Designing an antibody Fv against DamX

Lysine and arginine pose a double problem for a binder: their charged tips invite acidic partners, while their hydrocarbon stems can lie against nonpolar groups. This site on DamX, a cell division protein from Pseudomonas fluorescens, mixes both residues with leucines, a tryptophan and exposed backbone. All structures and outcomes here are a model's predictions, not measurements.

Target sequence: MTVAKAAGGSWYAGQPTGNYVVQILGTSSESAAQNFVKEQGGEYRYFKKVLNGKPLYVITYGNFANRDAAVSAIKALPAKVQAGKPWPRTVASVQQELATTR

Starting Fv: VH: QVQLQQSGPELEKPGASVKISCKASGYTFTDYFMNWVKQSHGKSLEWIGLIDPEDGYTSYNQKFRGKATLTVDKSSSTAYMDLLSLTSEDSAVYFCARESKRNNLDVYWGSGTPVTVSS VL: DIELTQSPAIMSASPGEKVTMTCSASSSDLLIHWYQQKSGTSPKRWIYDASVLESGVPGRFSGSGSGNSYSLTISSVEAEDDATYYCQQDMYAPFTFGSGTKVEIK

Folding the sequences together gives this model.
Amino acid sequence: MTVAKAAGGSWYAGQPTGNYVVQILGTSSESAAQNFVKEQGGEYRYFKKVLNGKPLYVITYGNFANRDAAVSAIKALPAKVQAGKPWPRTVASVQQELATTR
Amino acid sequence: QVQLQQSGPELEKPGASVKISCKASGYTFTDYFMNWVKQSHGKSLEWIGLIDPEDGYTSYNQKFRGKATLTVDKSSSTAYMDLLSLTSEDSAVYFCARESKRNNLDVYWGSGTPVTVSS
Amino acid sequence: DIELTQSPAIMSASPGEKVTMTCSASSSDLLIHWYQQKSGTSPKRWIYDASVLESGVPGRFSGSGSGNSYSLTISSVEAEDDATYYCQQDMYAPFTFGSGTKVEIK
């Protein structure tokens, strides 16, 4: 990888742990995650985690003060994204997964 | 120890409705999406939709909007699918399948519920 | 909807033969899984994310591909491999399945 930090890991580390993001999907293909984020734009980001010794790239949307705000935001997403597997999860849970990647 | 126990076979008349159940045990019900999948005899699989048991969020294949309704009862760890206004085209085996929210390694399918709509 | 075209629809093989089946997608860079279904049973996810074998899947199975084209290979078929194999995309709803490849072992 010619770029040391293609994934947005440091952004998640800097967010309040009690905040929520909406997990959209996971893929082993970094190019698929990058294309998704590029096509959707806006508040989409991804992070890398390691699952069974292999990289998994997890795409998230937004940064919400509580779960209800994250759930409401799902309903405003494009139908294609909303119809996926949206999961409101805490920033703390993302930070825990990032810590096991190293 | 994970089980998805689906309700038994259904034989219905055209125009009827049916409610299929999928009782989960051996895991934390609200940690997993519950998917529903249709398989008509000798045909491929069709994803119907999913429900998040934690908050009741649903996502449907547009083909099944108005045909299928997904619900859960958290107190009994049971997912339900209602099929409305049955026709012979609804004759199929219907599967529930749980899917981990956190990762994609943890997928488990129920045994299926046959539905036969006689004309 | 993303279309998944599987080829061939049906194939026969004798024990010990190598078989390869394909899954062509109408969109690129998808999350592709493979399922095995034996007659009268539930589908079982067999390979996830194109190439990762599920737990308990024999080493004679492999998956490969990227972009629009994916394949499942059995290096030396056995009688227990008699089943229908489906590819599925799991990236964009609706999460579509291919029409399947039925493998008949003589």

Binder residues carry the prefix VH or VL, and residues without one belong to DamX. Numbering runs sequentially along each chain. Each mutant is made from and compared with the parent sequence, meaning the best design so far.

What does VH E54F, in CDR-H2, do? It is predicted to be helpful, and joins the parent sequence. The glutamate forms a salt bridge with helical R67, whereas phenylalanine packs against that arginine. With VH D55 already supplying a counter-charge, a ring may be more useful here than a second acid.

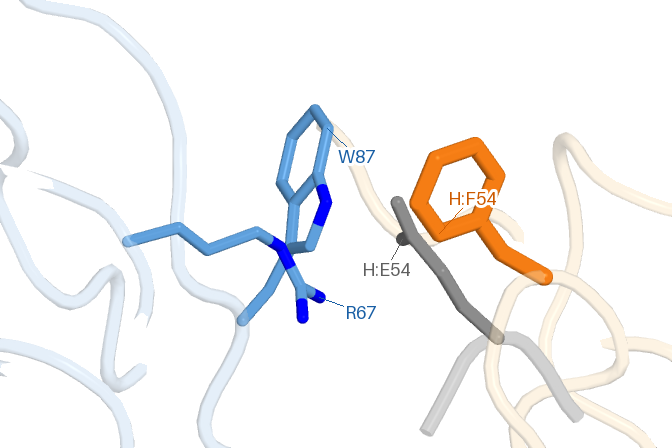
VH E54F beside R67 and W87, with the old side chain gray, the new one orange and target residues blue. These views use one predicted model apiece and draw its polar contacts as dashes; the text goes by what most predictions agree on, which may be fewer bonds.

How does VH L50M/E99D, spanning CDR-H2 and CDR-H3, fare? By the model, it is far less likely to bind. Both original residues pack against K85, and the glutamate also pairs with its charge. The mutant has no reliable placement. Aspartate may fall short or methionine may fit poorly, but the edits cannot be separated.

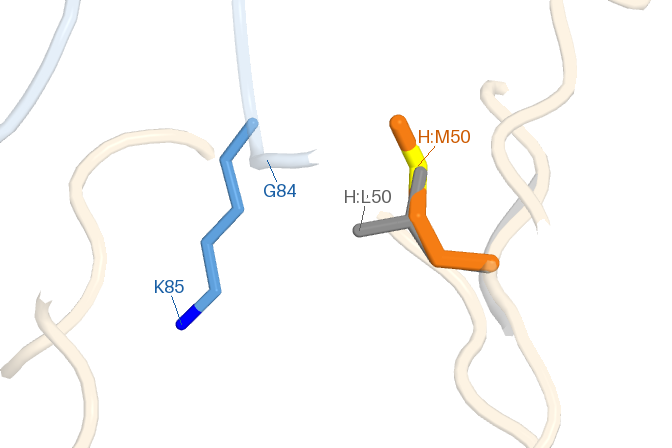
VH L50M near G84 and K85, with the mutant laid onto the parent's pose.

What follows from VH K101F in CDR-H3? The edit is predicted to be very harmful. The lysine lies against W87 while its backbone hydrogen-bonds to Q23. With phenylalanine, the model cannot dock the Fv confidently, perhaps because a rigid ring fits badly where a slender, flexible cation lay.

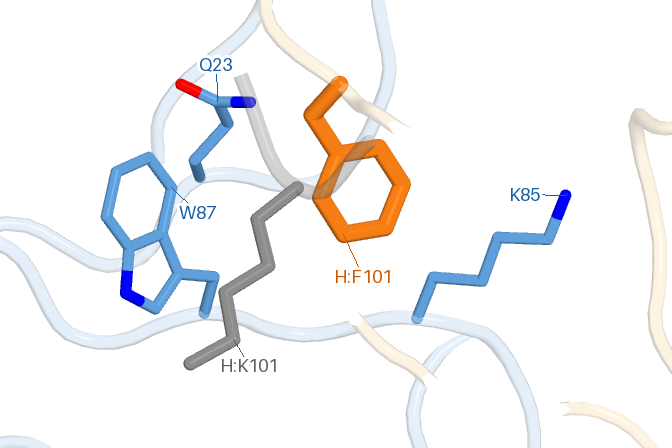
VH K101F near Q23, K85 and W87, superimposed on the parent's pose.

What about VL Y48F, in the framework? This mutant is more likely to bind, by the model, and becomes the parent sequence. Tyrosine only grazes K54, but without the hydroxyl the ring settles against L56, a natural nonpolar partner. Elsewhere, VL Y92 and VL A93 gain contacts with A83, including a backbone hydrogen bond, while VH Y57 and VH S59 lose their bonds to Q82 and A83.

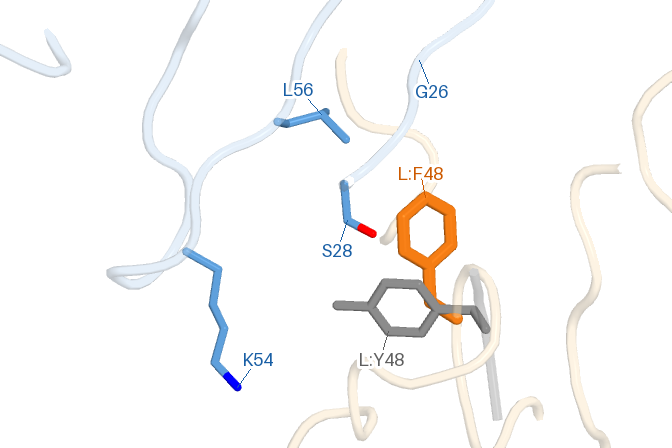
VL Y48F with G26, S28, K54 and L56.

And if the same position changes again, with VL F48T? That is predicted to be harmful. Threonine makes no lasting contact, probably being too short to reach L56. The pose shifts, and VL Y92 and VL A93 lose their hold on the helix bearing K80 and A83.

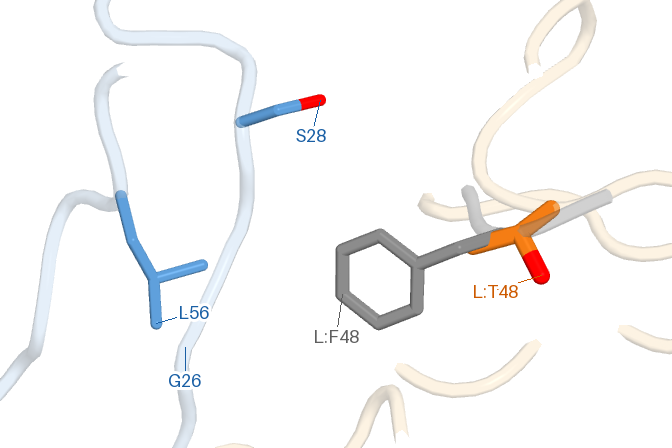
VL F48T with G26, S28 and L56.

What is the effect of VH L50S with VL Y92S, in CDR-H2 and CDR-L3? The model rates this mutant less likely to bind. VH S50 still touches K85, but VL S92 only brushes K80, where tyrosine covered both K80 and A83. The backbone bond from VL A93 to A83 also goes. Lost packing is a plausible cause, though either edit could contribute.

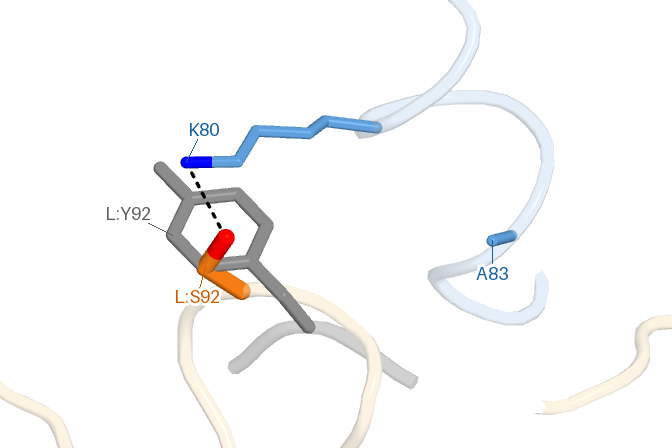
VL Y92S with K80 and A83.

How does CDR-L3 respond to VL M91I/A93W? The pair is predicted to be very harmful. In the parent sequence, methionine rests on L25 and F36, and alanine sits against A83, bonded backbone to backbone. No dependable pose emerges for the mutant. Isoleucine's branching or tryptophan's bulk could disturb this close fit.

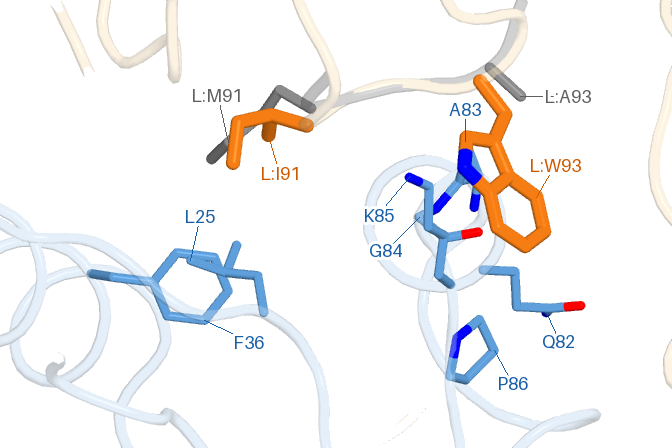
VL M91I/A93W on the parent's pose, with L25, F36 and Q82 through P86.

What happens when VH N104T, in CDR-H3, accompanies VL A93W? Binding is far less likely, by the model. The asparagine had hydrogen-bonded to the G26 backbone, and this mutant too cannot be placed with confidence. Suspicion falls on the tryptophan shared with the previous mutant, although it is never tested alone.

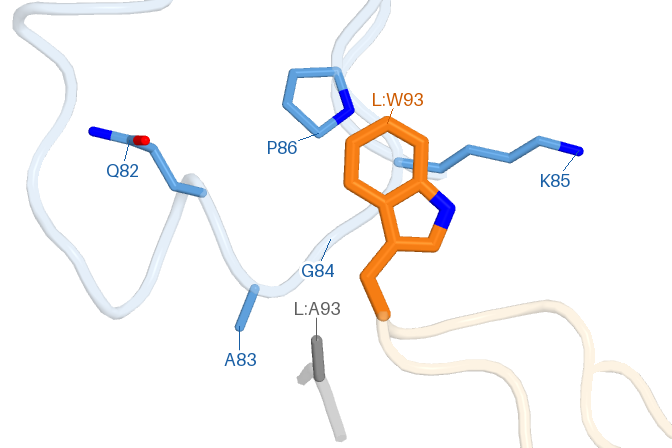
VL A93W with Q82, A83, G84, K85 and P86.

Where does VH D52E, in CDR-H2, lead? It is predicted to be very harmful. Aspartate hardly touches W87, whereas glutamate reaches R67 for a salt bridge, and VH F33 gains packing on W87. These gains do not explain the result. The shorter acid may help shape its own loop.

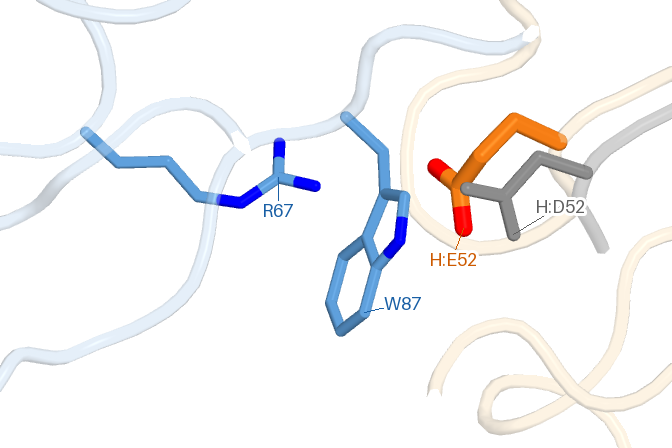
VH D52E with R67 and W87.

What does the same substitution do in CDR-L3, as VL D90E? By the model, the mutant is much less likely to bind. The salt bridge with K85 survives, with added packing, but VL Y92 and VL A93 lose their contacts with A83 as VH S59 moves in. The extra methylene may preserve the charge pair at the cost of displacing the loop.

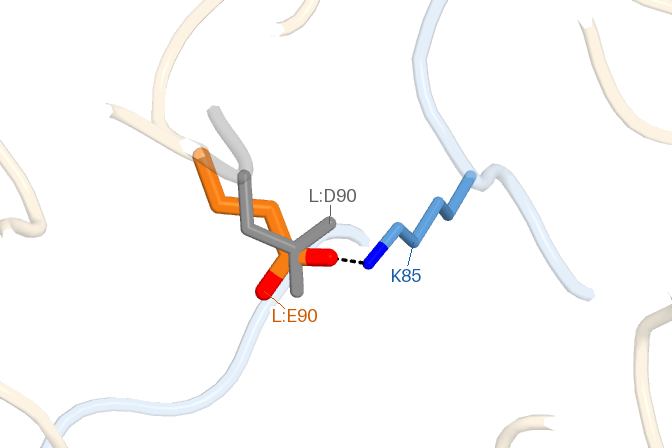
VL D90E with K85.

How does VL L31I, in CDR-L1, compare? It is predicted to be harmless but brings no gain, so leucine stays. Leucine skims G26, and isoleucine skims L25 and G26. Such light contact probably leaves room for either shape.

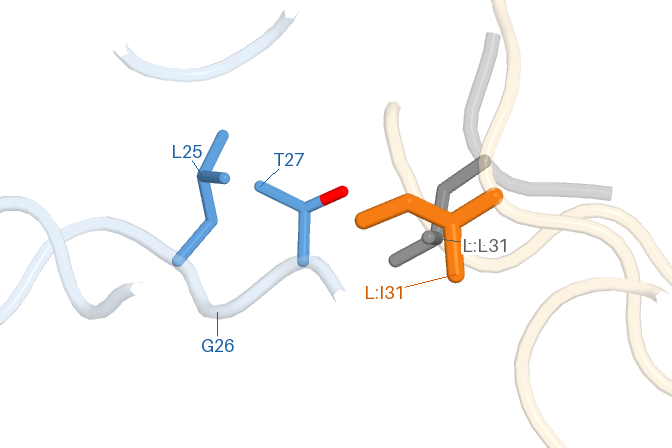
VL L31I with L25, G26 and T27.

What comes of VL Y92I in CDR-L3? The prediction is that it is very harmful. Isoleucine gives up tyrosine's packing on K80 and A83 and finds no stable partner. Farther away, VL F48 leaves L56, and VL D49 loses hydrogen bonds to T27 and the S28 backbone. Since serine also fails to cover this helix, the ring's reach and flat face seem to matter more than hydrophobicity alone.

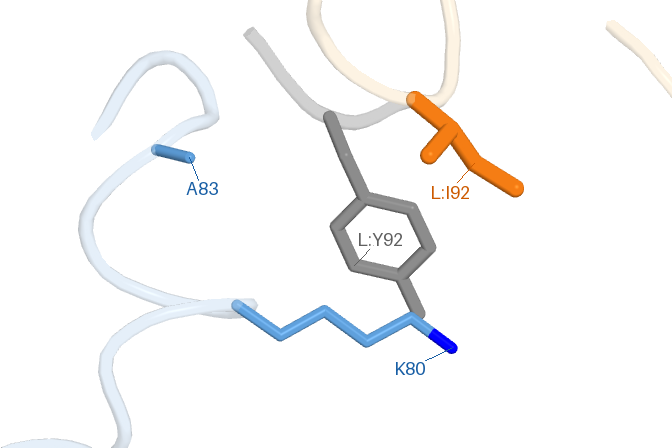
VL Y92I with K80 and A83.

What of VH N104S with VL A93T, in CDR-H3 and CDR-L3? The model makes binding far less likely. Serine loses the G26 bond and only brushes L51 and L56. Threonine loses alanine's bond and packing with A83, merely grazing A79, Q82 and G84, and VL Y92 also leaves A83. Crowding by threonine is plausible, but neither edit is isolated.

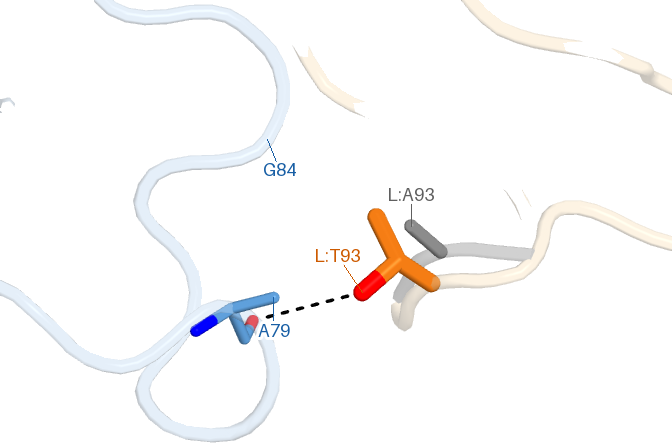
VL A93T with A79 and G84, the old binder laid onto the new pose.

How does VH D55S, in CDR-H2, turn out? It is predicted to be very harmful. Serine loses the salt bridge with R67 and makes no persistent contact, while distant bonds to G26 and T27 also disappear. With phenylalanine at VH 54, this aspartate was the remaining salt-bridge partner of R67, which may explain its importance.

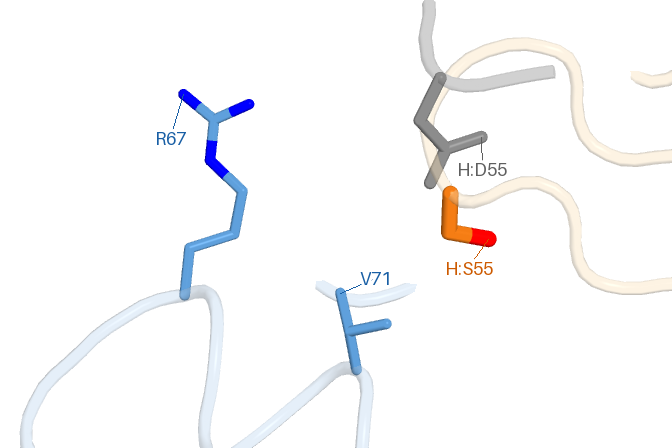
VH D55S with R67 and V71.

What results from VH Y57S with VL M91K, in CDR-H2 and CDR-L3? The mutant is more likely to bind, by the model, and both edits enter the parent sequence. The tyrosine only skirted Q82 and P86, and serine has no regular contact. Lysine keeps methionine's packing on L25, presumably through its unbranched stem, but loses F36. VH N103 gains a hydrogen bond to K49. Neither edit can be credited separately.

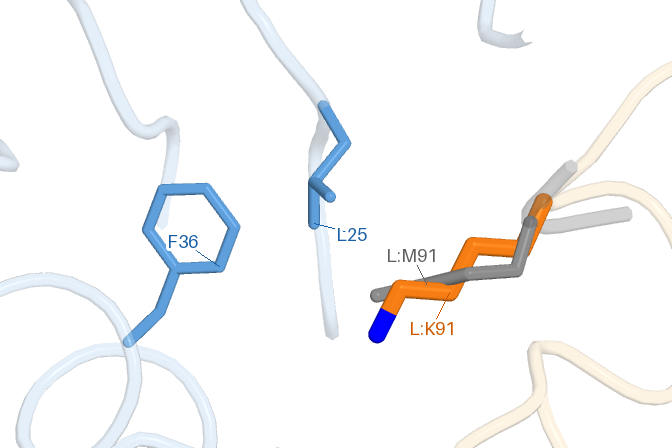
VL M91K with L25 and F36.

What does VH N104P do to CDR-H3? It is predicted to be harmless, with no advantage, and is not kept. Proline trades the hydrogen bond to G26 for packing on L56, apparently an even exchange. This suggests the bond is replaceable.

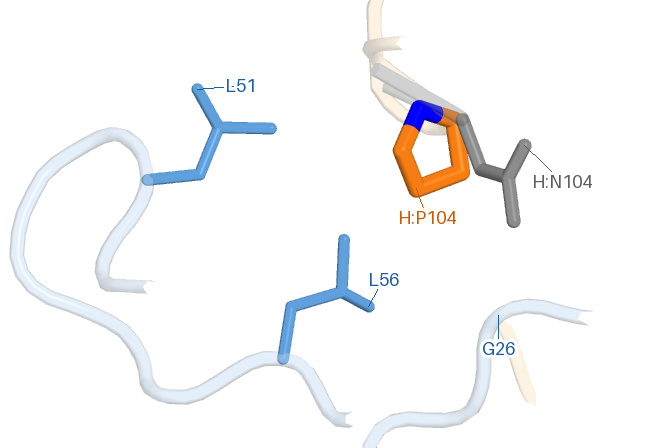
VH N104P with G26, L51 and L56.

And VH N104P together with VL D29K, in CDR-L1? This combination is predicted to be very harmful, and yields no trustworthy pose. Because proline alone is tolerated, the lysine is implicated, at least in this pairing. The aspartate has no steady contact in the parent sequence, so the reason is unclear, but reversing its charge may be unfavorable near so many basic residues.

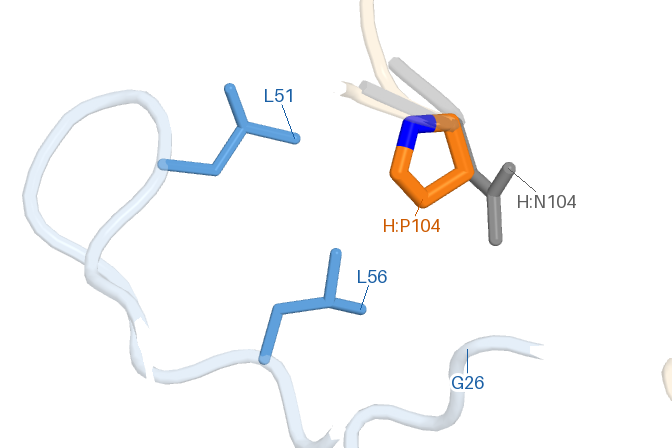
VH N104P near G26, L51 and L56, with the mutant laid onto the parent's pose.

The best design overall carries VH E54F/Y57S and VL Y48F/M91K. By the model, it is far more likely to bind than the starting Fv, and its interface is confidently predicted.

Final Fv: VH: QVQLQQSGPELEKPGASVKISCKASGYTFTDYFMNWVKQSHGKSLEWIGLIDPFDGSTSYNQKFRGKATLTVDKSSSTAYMDLLSLTSEDSAVYFCARESKRNNLDVYWGSGTPVTVSS VL: DIELTQSPAIMSASPGEKVTMTCSASSSDLLIHWYQQKSGTSPKRWIFDASVLESGVPGRFSGSGSGNSYSLTISSVEAEDDATYYCQQDKYAPFTFGSGTKVEIK

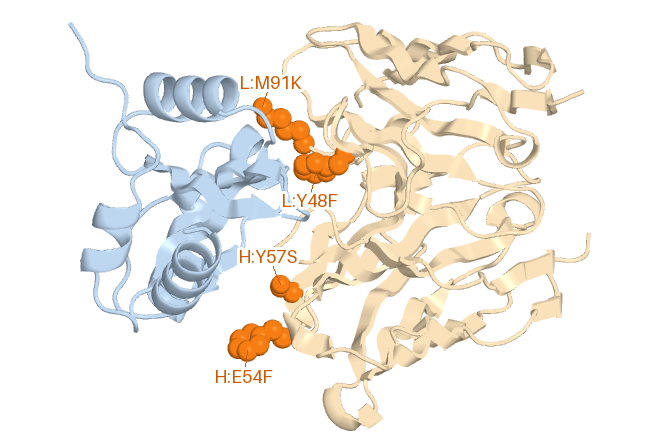
The final complex, with the target pale blue, the binder pale orange and side chains that differ from the start as orange spheres.

What, then, does this target want? The predictions favor K85 held between VH E99 and a short acid at VL D90, with VH F33, VH L50 and VL F95 packed around it. R67 suits an acid at VH 55 beside a ring at VH 54. The K80 and A83 helix favors tyrosine at VL 92 and, less certainly, a small residue at VL 93 that allows backbone pairing. L56 suits phenylalanine at VL 48, and W87 suits lysine at VH 101. CDR-H3 also covers K49 and L51, while VL D49 hydrogen-bonds to T27 and S28.

The predictions argue against lengthening the aspartates at VH 52 and VL 90, removing the charge at VH 55, putting phenylalanine at VH 101, or giving up the rings at VL 48 and VL 92. Larger residues at VL 93 and a positive charge at VL 29 also look risky, though both appear only in paired edits.